# Editing a minibinder against the minor tail protein

The target was the minor tail protein.

Target sequence: MRGPYRVNKGFLDDFDATIPLGEFRGIEFEIRSVIWCYRGTVRQFEVGLWAVVDDVRFEVASVDCCDSSIHVHRLRRSSPRDRQRDRRLIVELHEGDHGIVDNEYQVQMDWMDSHWEALARSWDDL

Starting binder sequence: MKPLTEQEILKARFEMGFLIRRFKRNPTPEGAESFKRNVNKFYTHPALEDLKKKLFEFVDEKLKQ

Predicted starting complex, target first:
């Protein structure tokens, strides 16, 4: 018997970072990472790939913890705010699953870094 | 010129730490050049110069192996 995974952000320390990746088709891309931590472990995160065009940022893809799950979203340049068009479940989270979240943060950061050019291509082609 | 806050320094260290680990996973001349270009473009504050020098030396030493 396990309830849903819930965090109270009021008890967590937050930290954000922006990591420049380089250019693809003349457009600069970056990873934006926000984590919420308890005593050095990640309890919630948002990791996104963003295109930077003339200092305007467009979301390309994201992985976040919400709704007691970790999902990936992929967006299109032609529909820049439609986060529901390509939404895929990675893992469901239950009470006590903070170790999964902590581990998944690093996994998803590495995945985003390894696949950012393919994600950028799909975003720009669509 | 404004000094960096403690939080800005921590953020820069985290970000450059990610970039150096990226290089270490595939330490090629192309990866080193990409690392240096990104760091020079985005981490321009003088307070970061000592850290940048150490990272550039590490990258150059790794390529000699």
């Amino acid at each position: 018997m396990r309830g849903p995974y819930r965090v109270n952000k009021g008890f967590l320390d937050d930290f954000d970072a922006t990591i420049p990746l380089g250019e693809f088709r003349g457009i600069e891309f970056e990873i934006r990472s926000v984590i919420w931590c308890y005593r050095g472990t990640v309890r919630q995160f948002e990791v996104g790939l963003w295109a930077v065009v003339d200092d305007v940022r467009f979301e390309v893809a994201s992985v976040d913890c919400c709704d007691s799950s970790i999902h990936v979203h992929r967006l299109r340049r032609s529909s820049p705010r439609d986060r529901q068009r390509d939404r895929r479940l990675i893992v469901e989270l239950h009470e006590g699953d903070h170790g999964i979240v902590d581990n998944e943060y690093q996994v998803q950061m590495d995945w985003m870094d390894s696949h950012w050019e393919a994600l950028a291509r799909s975003w720009d082609d669509l | 010129m404004k000094p960096l806050t403690e939080q800005e320094i921590l953020k820069a260290r985290f970000e450059m730490g990610f970039l150096i680990r990226r290089f270490k996973r595939n330490p090629t001349p192309e990866g080193a050049e990409s690392f240096k270009r990104n760091v020079n473009k985005f981490y321009t504050h003088p307070a970061l110069e000592d850290l940048k020098k150490k990272l550039f030396e590490f990258v150059d030493e790794k390529l000699k192996q």

All structures and outcomes here were predicted by a structural model and, though plausible, were not verified by measurement.

## Helix 1 against the target's strand and helix

Round 1 made the edit p.Lys11Val in the binder's first helix, where Lys11 formed a salt bridge with target Asp16 and lay against Ala17, both in a strand. Predicted affinity fell sharply relative to the starting design, which remained the incumbent, or best design so far. The variant could not be placed reliably on the target. Short, uncharged valine probably could not reach lysine's partners.

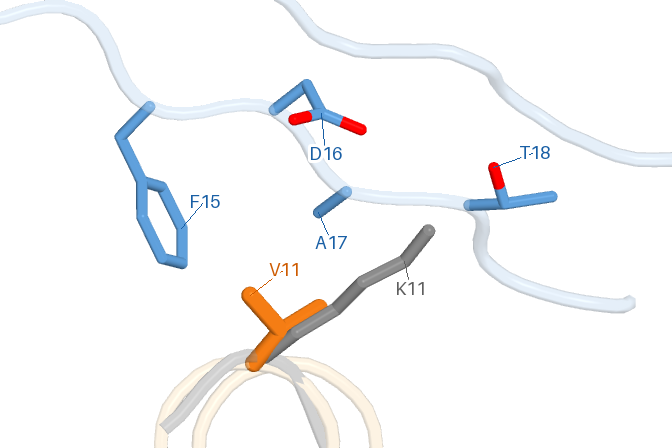
The p.Lys11Val variant overlaid on the earlier pose, with the old side chain gray, the new one orange and target Phe15, Asp16, Ala17 and Thr18 blue. These views use one predicted model apiece and draw its polar contacts as dashes; a bond that most other predictions lack is treated as absent in the text.

In round 2, p.Lys11Arg replaced the same partner of target Asp16 and Ala17 while keeping its charge. Predicted affinity decreased, and the binding mode became uncertain. Positive charge alone seemed insufficient, perhaps because arginine's broad, flat tip fitted the strand less well than lysine's compact amine.

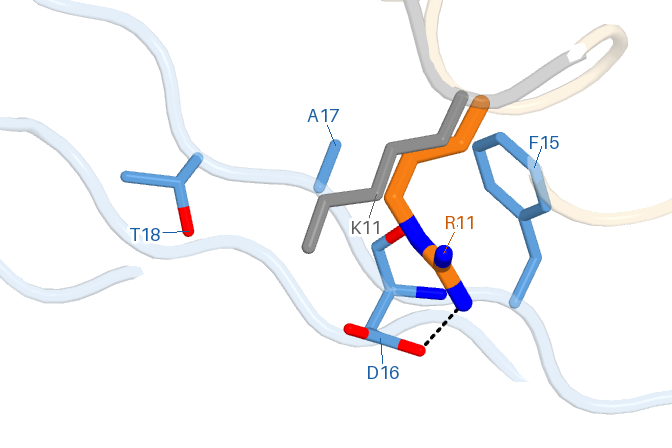
The edit p.Lys11Arg beside target Phe15, Asp16 and Ala17.

Round 3 tested p.Arg22Glu. Further along helix 1, Arg22 hydrogen-bonded to the backbone of target Leu21 and rested against Asp113 of a target helix, forming a salt bridge. Predicted affinity fell. No dependable pose emerged, but an acid facing Asp113 would be expected to turn attraction into repulsion.

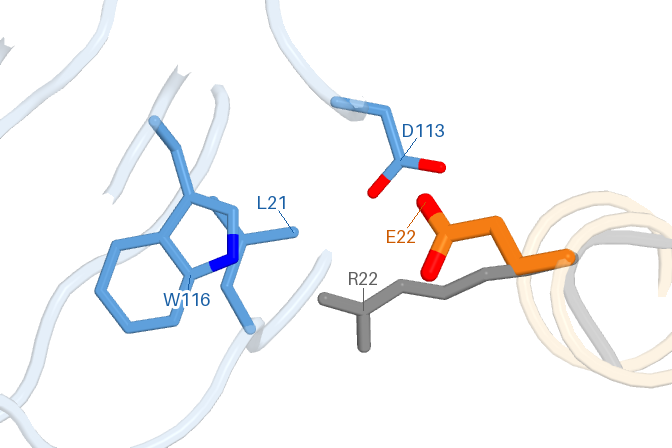
The p.Arg22Glu variant overlaid on the earlier pose, near target Leu21, Asp113 and Trp116.

Round 4 brought p.Phe14Leu to a helix 1 ring that sat against target Phe15 and Ala17. A large decrease in predicted affinity followed, with no convincing placement of the binder. Leucine is also hydrophobic, so the ring's size and flat face probably mattered.

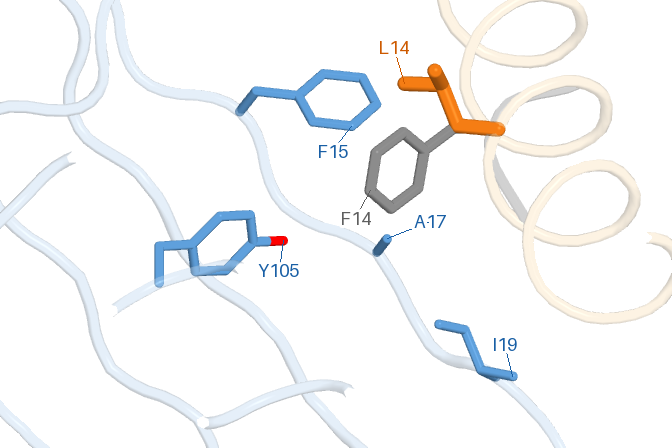
The p.Phe14Leu variant overlaid on the earlier pose, near target Phe15, Ala17 and Tyr105.

One helical turn along, round 5 introduced p.Phe18Thr. Binder Phe18 touched target Ile19, Met109 and Asp113, spanning strand and helix. Predicted affinity decreased and the complex was poorly defined. Threonine was likely too small and polar to fill that space.

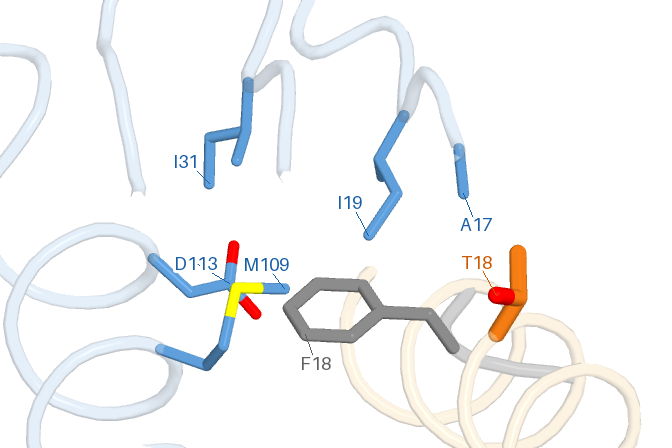
The edit p.Phe18Thr among target Ile19, Ile31, Met109 and Asp113.

Round 6 applied p.Arg22His to the binder's link with target Leu21 and Asp113. Predicted affinity fell steeply, leaving no trustworthy pose. Histidine is shorter than arginine and mostly neutral, so it probably could not sustain the salt bridge. Why it cost more than glutamate was unclear.

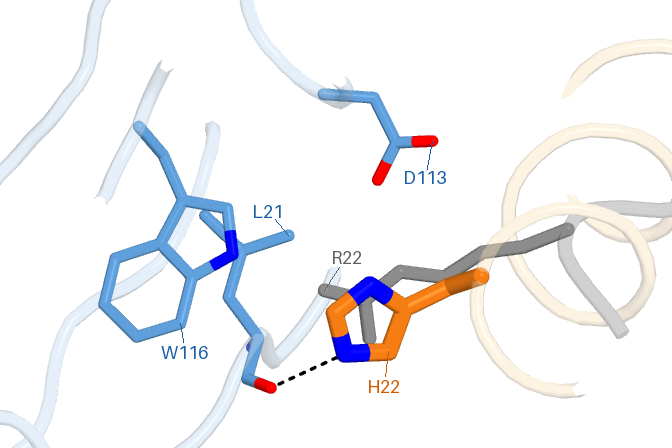
The edit p.Arg22His near target Leu21, Asp113 and Trp116.

With p.Lys11Ile, round 7 put a hydrophobic residue larger than valine where lysine met target Asp16 and Ala17. The fall in predicted affinity was large, and the binder's position was unresolved. Like valine, isoleucine branches near the backbone and has no polar tip, which suggested that this site needed a slender hydrogen-bond donor.

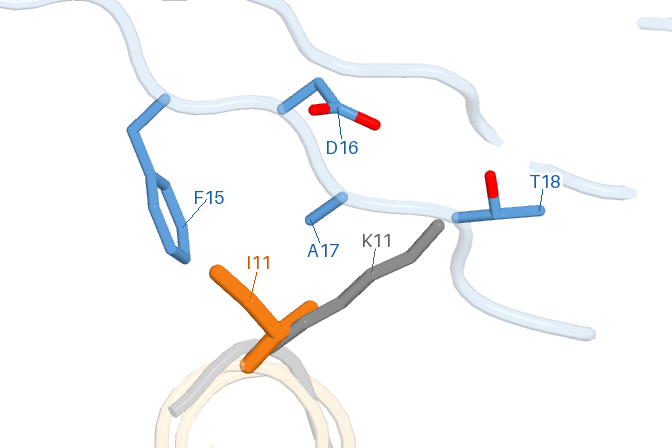
The p.Lys11Ile variant overlaid on the earlier pose, near target Phe15, Asp16 and Ala17.

Round 8 tried p.Phe18Val on the ring contacting target Ile19, Met109 and Asp113. Predicted affinity decreased greatly. There was no reliable complex to inspect, but a nonpolar side chain apparently did not suffice without phenylalanine's reach.

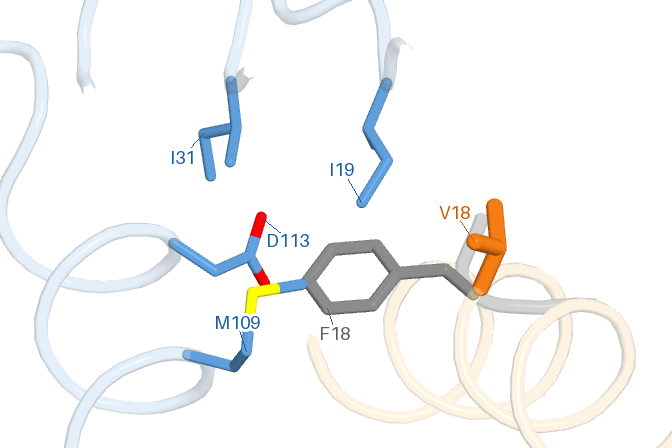
The edit p.Phe18Val among target Ile19, Ile31, Met109 and Asp113.

In round 9, p.Phe18Asn offered those same target residues an amide in place of the ring. Predicted affinity fell heavily, and no clear binding mode remained. All three replacements at this position were smaller and nonaromatic, pointing to lost packing as their shared problem.

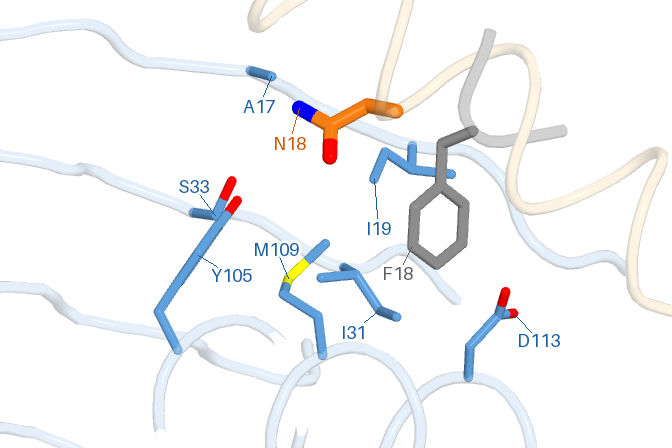
The edit p.Phe18Asn with target residues including Ile19, Tyr105, Met109 and Asp113.

Round 10 reversed a charge on helix 1 with p.Glu15Lys. Glu15 lay along target Ala17, Thr18 and Ile19 and hydrogen-bonded to the Thr18 backbone. Predicted affinity decreased sharply, and the pose was uncertain. A long, positive side chain may have been a poor match for this largely nonpolar stretch of strand.

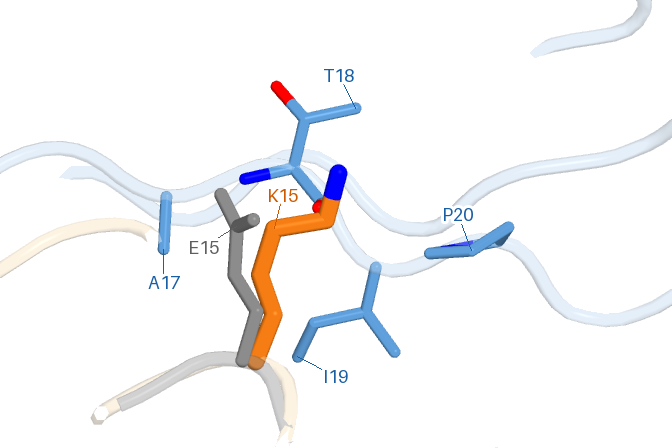
The p.Glu15Lys variant overlaid on the earlier pose, near target Ala17, Thr18 and Ile19.

## The outer and inner faces of helix 1

Round 11 made p.Arg13Lys at a binder position with no persistent target contact. Predicted affinity rose, and the variant became the incumbent. Lys13 made no lasting contact either, so direct interactions did not explain the gain.

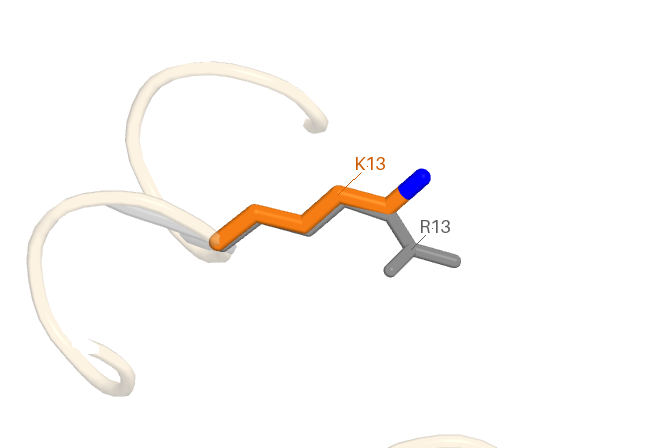
The edit p.Arg13Lys, with no target residue near enough to draw.

Round 12 repeated p.Lys11Arg with Lys13 in place. Binder Lys11 now leaned on target Phe15 as well as Ala17 and still paired with Asp16. Predicted affinity fell far below the incumbent's, with no credible pose. Arginine had now lost in two backgrounds, strengthening the inference that lysine's shape mattered.

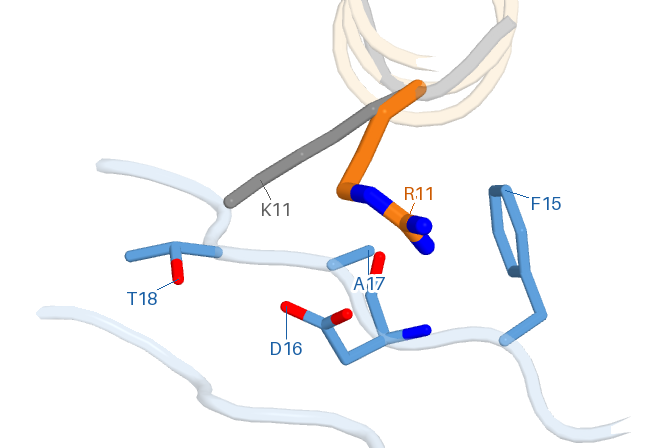
The p.Lys11Arg variant overlaid on the earlier pose, near target Phe15, Asp16 and Ala17.

## Around target Ile19 and Pro20

Round 13 moved to the binder's second helix with p.Asn38Tyr. Asn38 touched target Pro20 and hydrogen-bonded to its backbone. The result was a steep decrease in predicted affinity and an ill-defined complex. Tyrosine's bulk may have crowded a spot that accommodated a small amide.

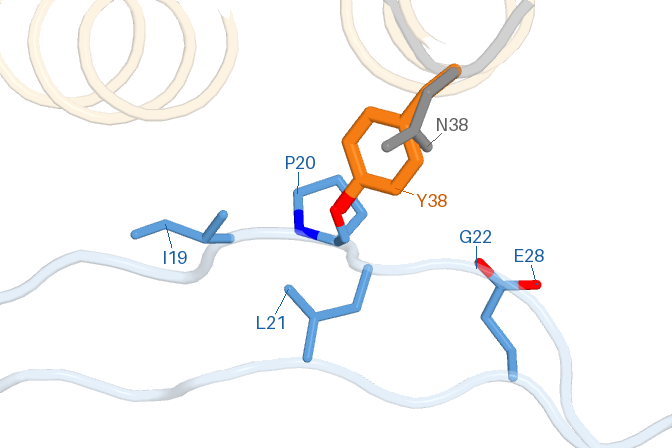
The p.Asn38Tyr variant overlaid on the earlier pose, near target Pro20, Leu21 and Glu28.

Also on helix 2, p.Phe42Leu in round 14 replaced a ring resting on target Pro20 and Glu28. Predicted affinity fell greatly, and the binder could not be positioned with confidence. Aromatic faces stack well against proline, an interaction that leucine probably could not reproduce.

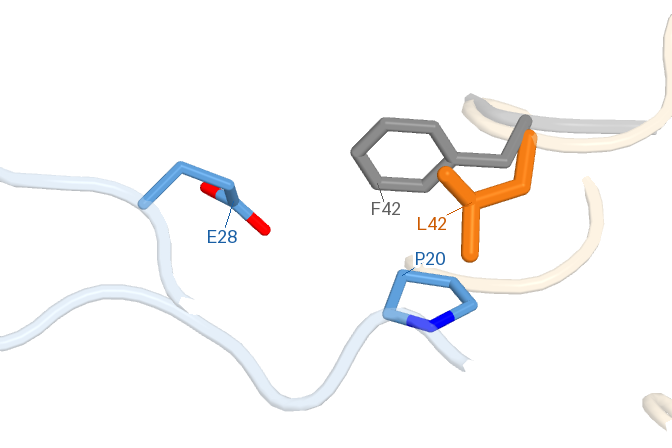
The p.Phe42Leu variant overlaid on the earlier pose, near target Pro20 and Glu28.

Round 15 tested p.Leu19Phe, enlarging a helix 1 residue that touched target Ile19. Predicted affinity decreased by a wide margin. The new ring kept that contact, while binder Lys11 gained a hydrogen bond to the target's Asp16 backbone and binder Arg21 met target Gln106. However, binder Glu15 lost its packing against target Thr18 and Ile19, and binder Arg22 lost its hydrogen bond to target Leu21. The extra bulk seemed to push its neighbours off the strand.

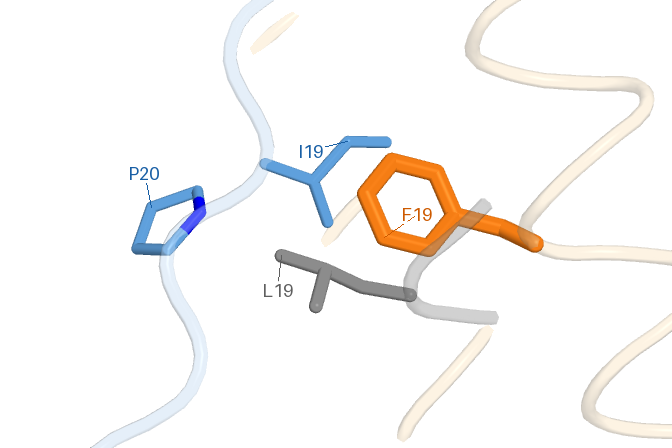
The edit p.Leu19Phe beside target Ile19 and Pro20.

In round 16, p.Tyr43Phe removed a hydroxyl from a binder loop residue that only grazed target Thr18 and Pro20. Predicted affinity increased, and the edit joined p.Arg13Lys in the incumbent. Phe43 had no consistent target contact, but the binder shifted. Its Gln7 and Lys11 gained hydrogen bonds to the backbones of target Asp14 and Asp16, respectively, and its Phe14 reached target Cys37.

In exchange, Lys11 gave up its salt bridge to Asp16, and binder Phe14 and Glu15 no longer packed against target Ala17. The benefit probably came from this reseating, which also suggested that the Lys11 salt bridge was dispensable.

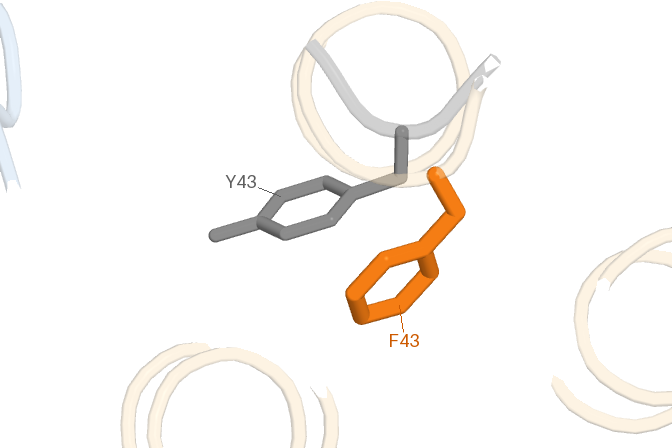
The edit p.Tyr43Phe with the old binder overlaid on the new pose and no target residue near enough to draw.

## The acidic patch on the target's helix

Round 17 introduced p.Arg25Pro late in helix 1, where Arg25 formed salt bridges with target Asp110 and Asp113 and a hydrogen bond with Ser114. Predicted affinity fell sharply, with no settled pose. Proline cannot make those interactions and also tends to disrupt helices, so either effect could have contributed.

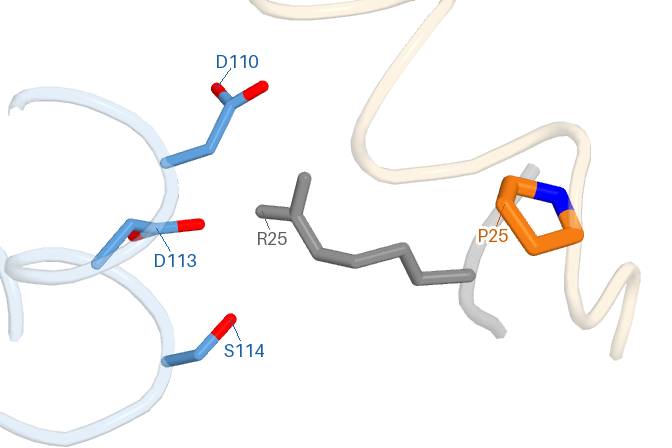
The p.Arg25Pro variant overlaid on the earlier pose, near target Asp110, Asp113 and Ser114.

Round 18 retried p.Arg22His in the current incumbent, where the arginine's contact was a salt bridge to target Asp113. A large decrease in predicted affinity resulted, and the placement was again unreliable. A long, positive side chain appeared to matter here in the shifted pose too.

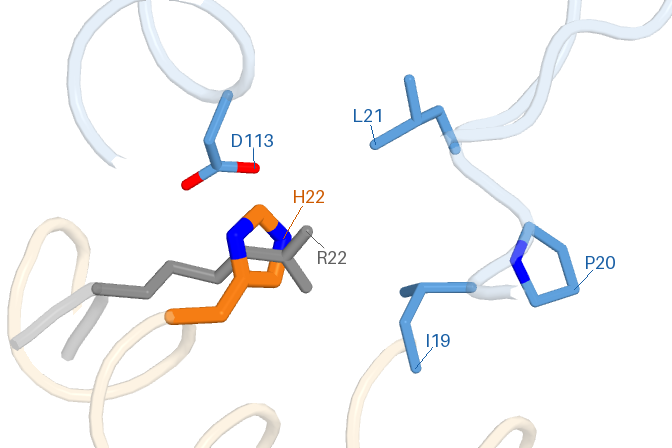
The edit p.Arg22His near target Ile19, Pro20, Leu21 and Asp113.

## The strand at target Ala17 and Ile19

Round 19 made p.Glu15Ile, replacing a binder glutamate that by now only brushed target Ala17. Predicted affinity rose, and the edit was kept. Ile15 lightly touched target Ala17 and Ile19, while neighbouring binder Phe14 gained contact with target Ile35. Taken with the earlier loss from lysine, this suggested that an uncharged residue suited the nonpolar surface, perhaps by avoiding the cost of partly burying a charge.

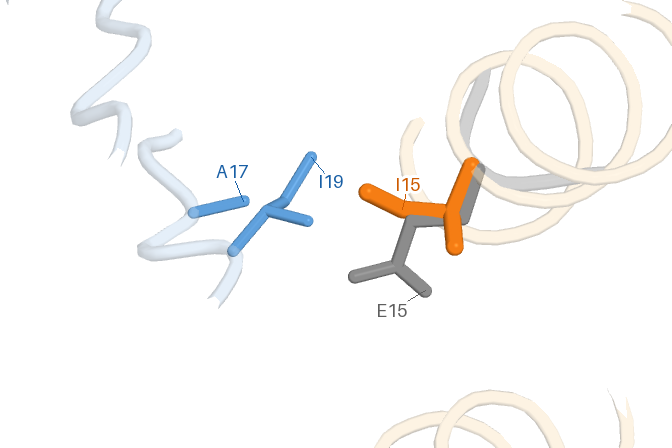
The edit p.Glu15Ile beside target Ala17 and Ile19.

## The whole interface

The best design overall carried p.Arg13Lys/p.Glu15Ile/p.Tyr43Phe. Its predicted affinity had risen far above that of the start, and its interface was modelled with confidence.

Final binder sequence: MKPLTEQEILKAKFIMGFLIRRFKRNPTPEGAESFKRNVNKFFTHPALEDLKKKLFEFVDEKLKQ

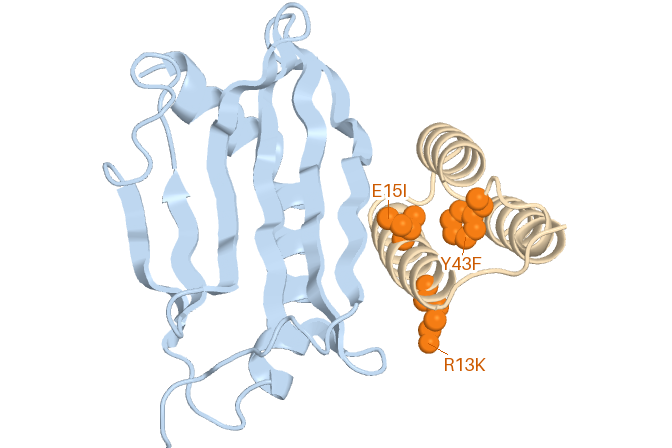
The final complex, with the target pale blue, the binder pale orange and side chains that differ from the start as orange spheres.

The predictions favored a binder whose first helix presented an aromatic centre flanked by polar contacts. Phe14 sat against target Phe15, Ile35, Cys37, Val42 and Tyr105, and Phe18 against target Ile19, Met109 and Asp113. On one side, Gln7 and Lys11 hydrogen-bonded to the target strand's backbone, while Leu10 covered target Phe15 and Cys37. On the other, Arg21, Arg22 and Arg25 engaged the acidic patch of target Asp110 and Asp113. From helix 2, Phe42 added a ring against target Ile19. Binder Gln7, Leu10 and Arg21 were never edited, so their importance was inferred from contacts alone.

Among the binder variants tried, the predictions favored lysine at 11, phenylalanine at 14, 18 and 42, and arginine at 22 and 25. They argued against shrinking those rings, replacing those basic residues, putting lysine at 15, or adding aromatic bulk at 19 or 38. The gains in predicted affinity came where direct contact was light or absent, with lysine at 13, nonpolar isoleucine at 15 and phenylalanine at 43.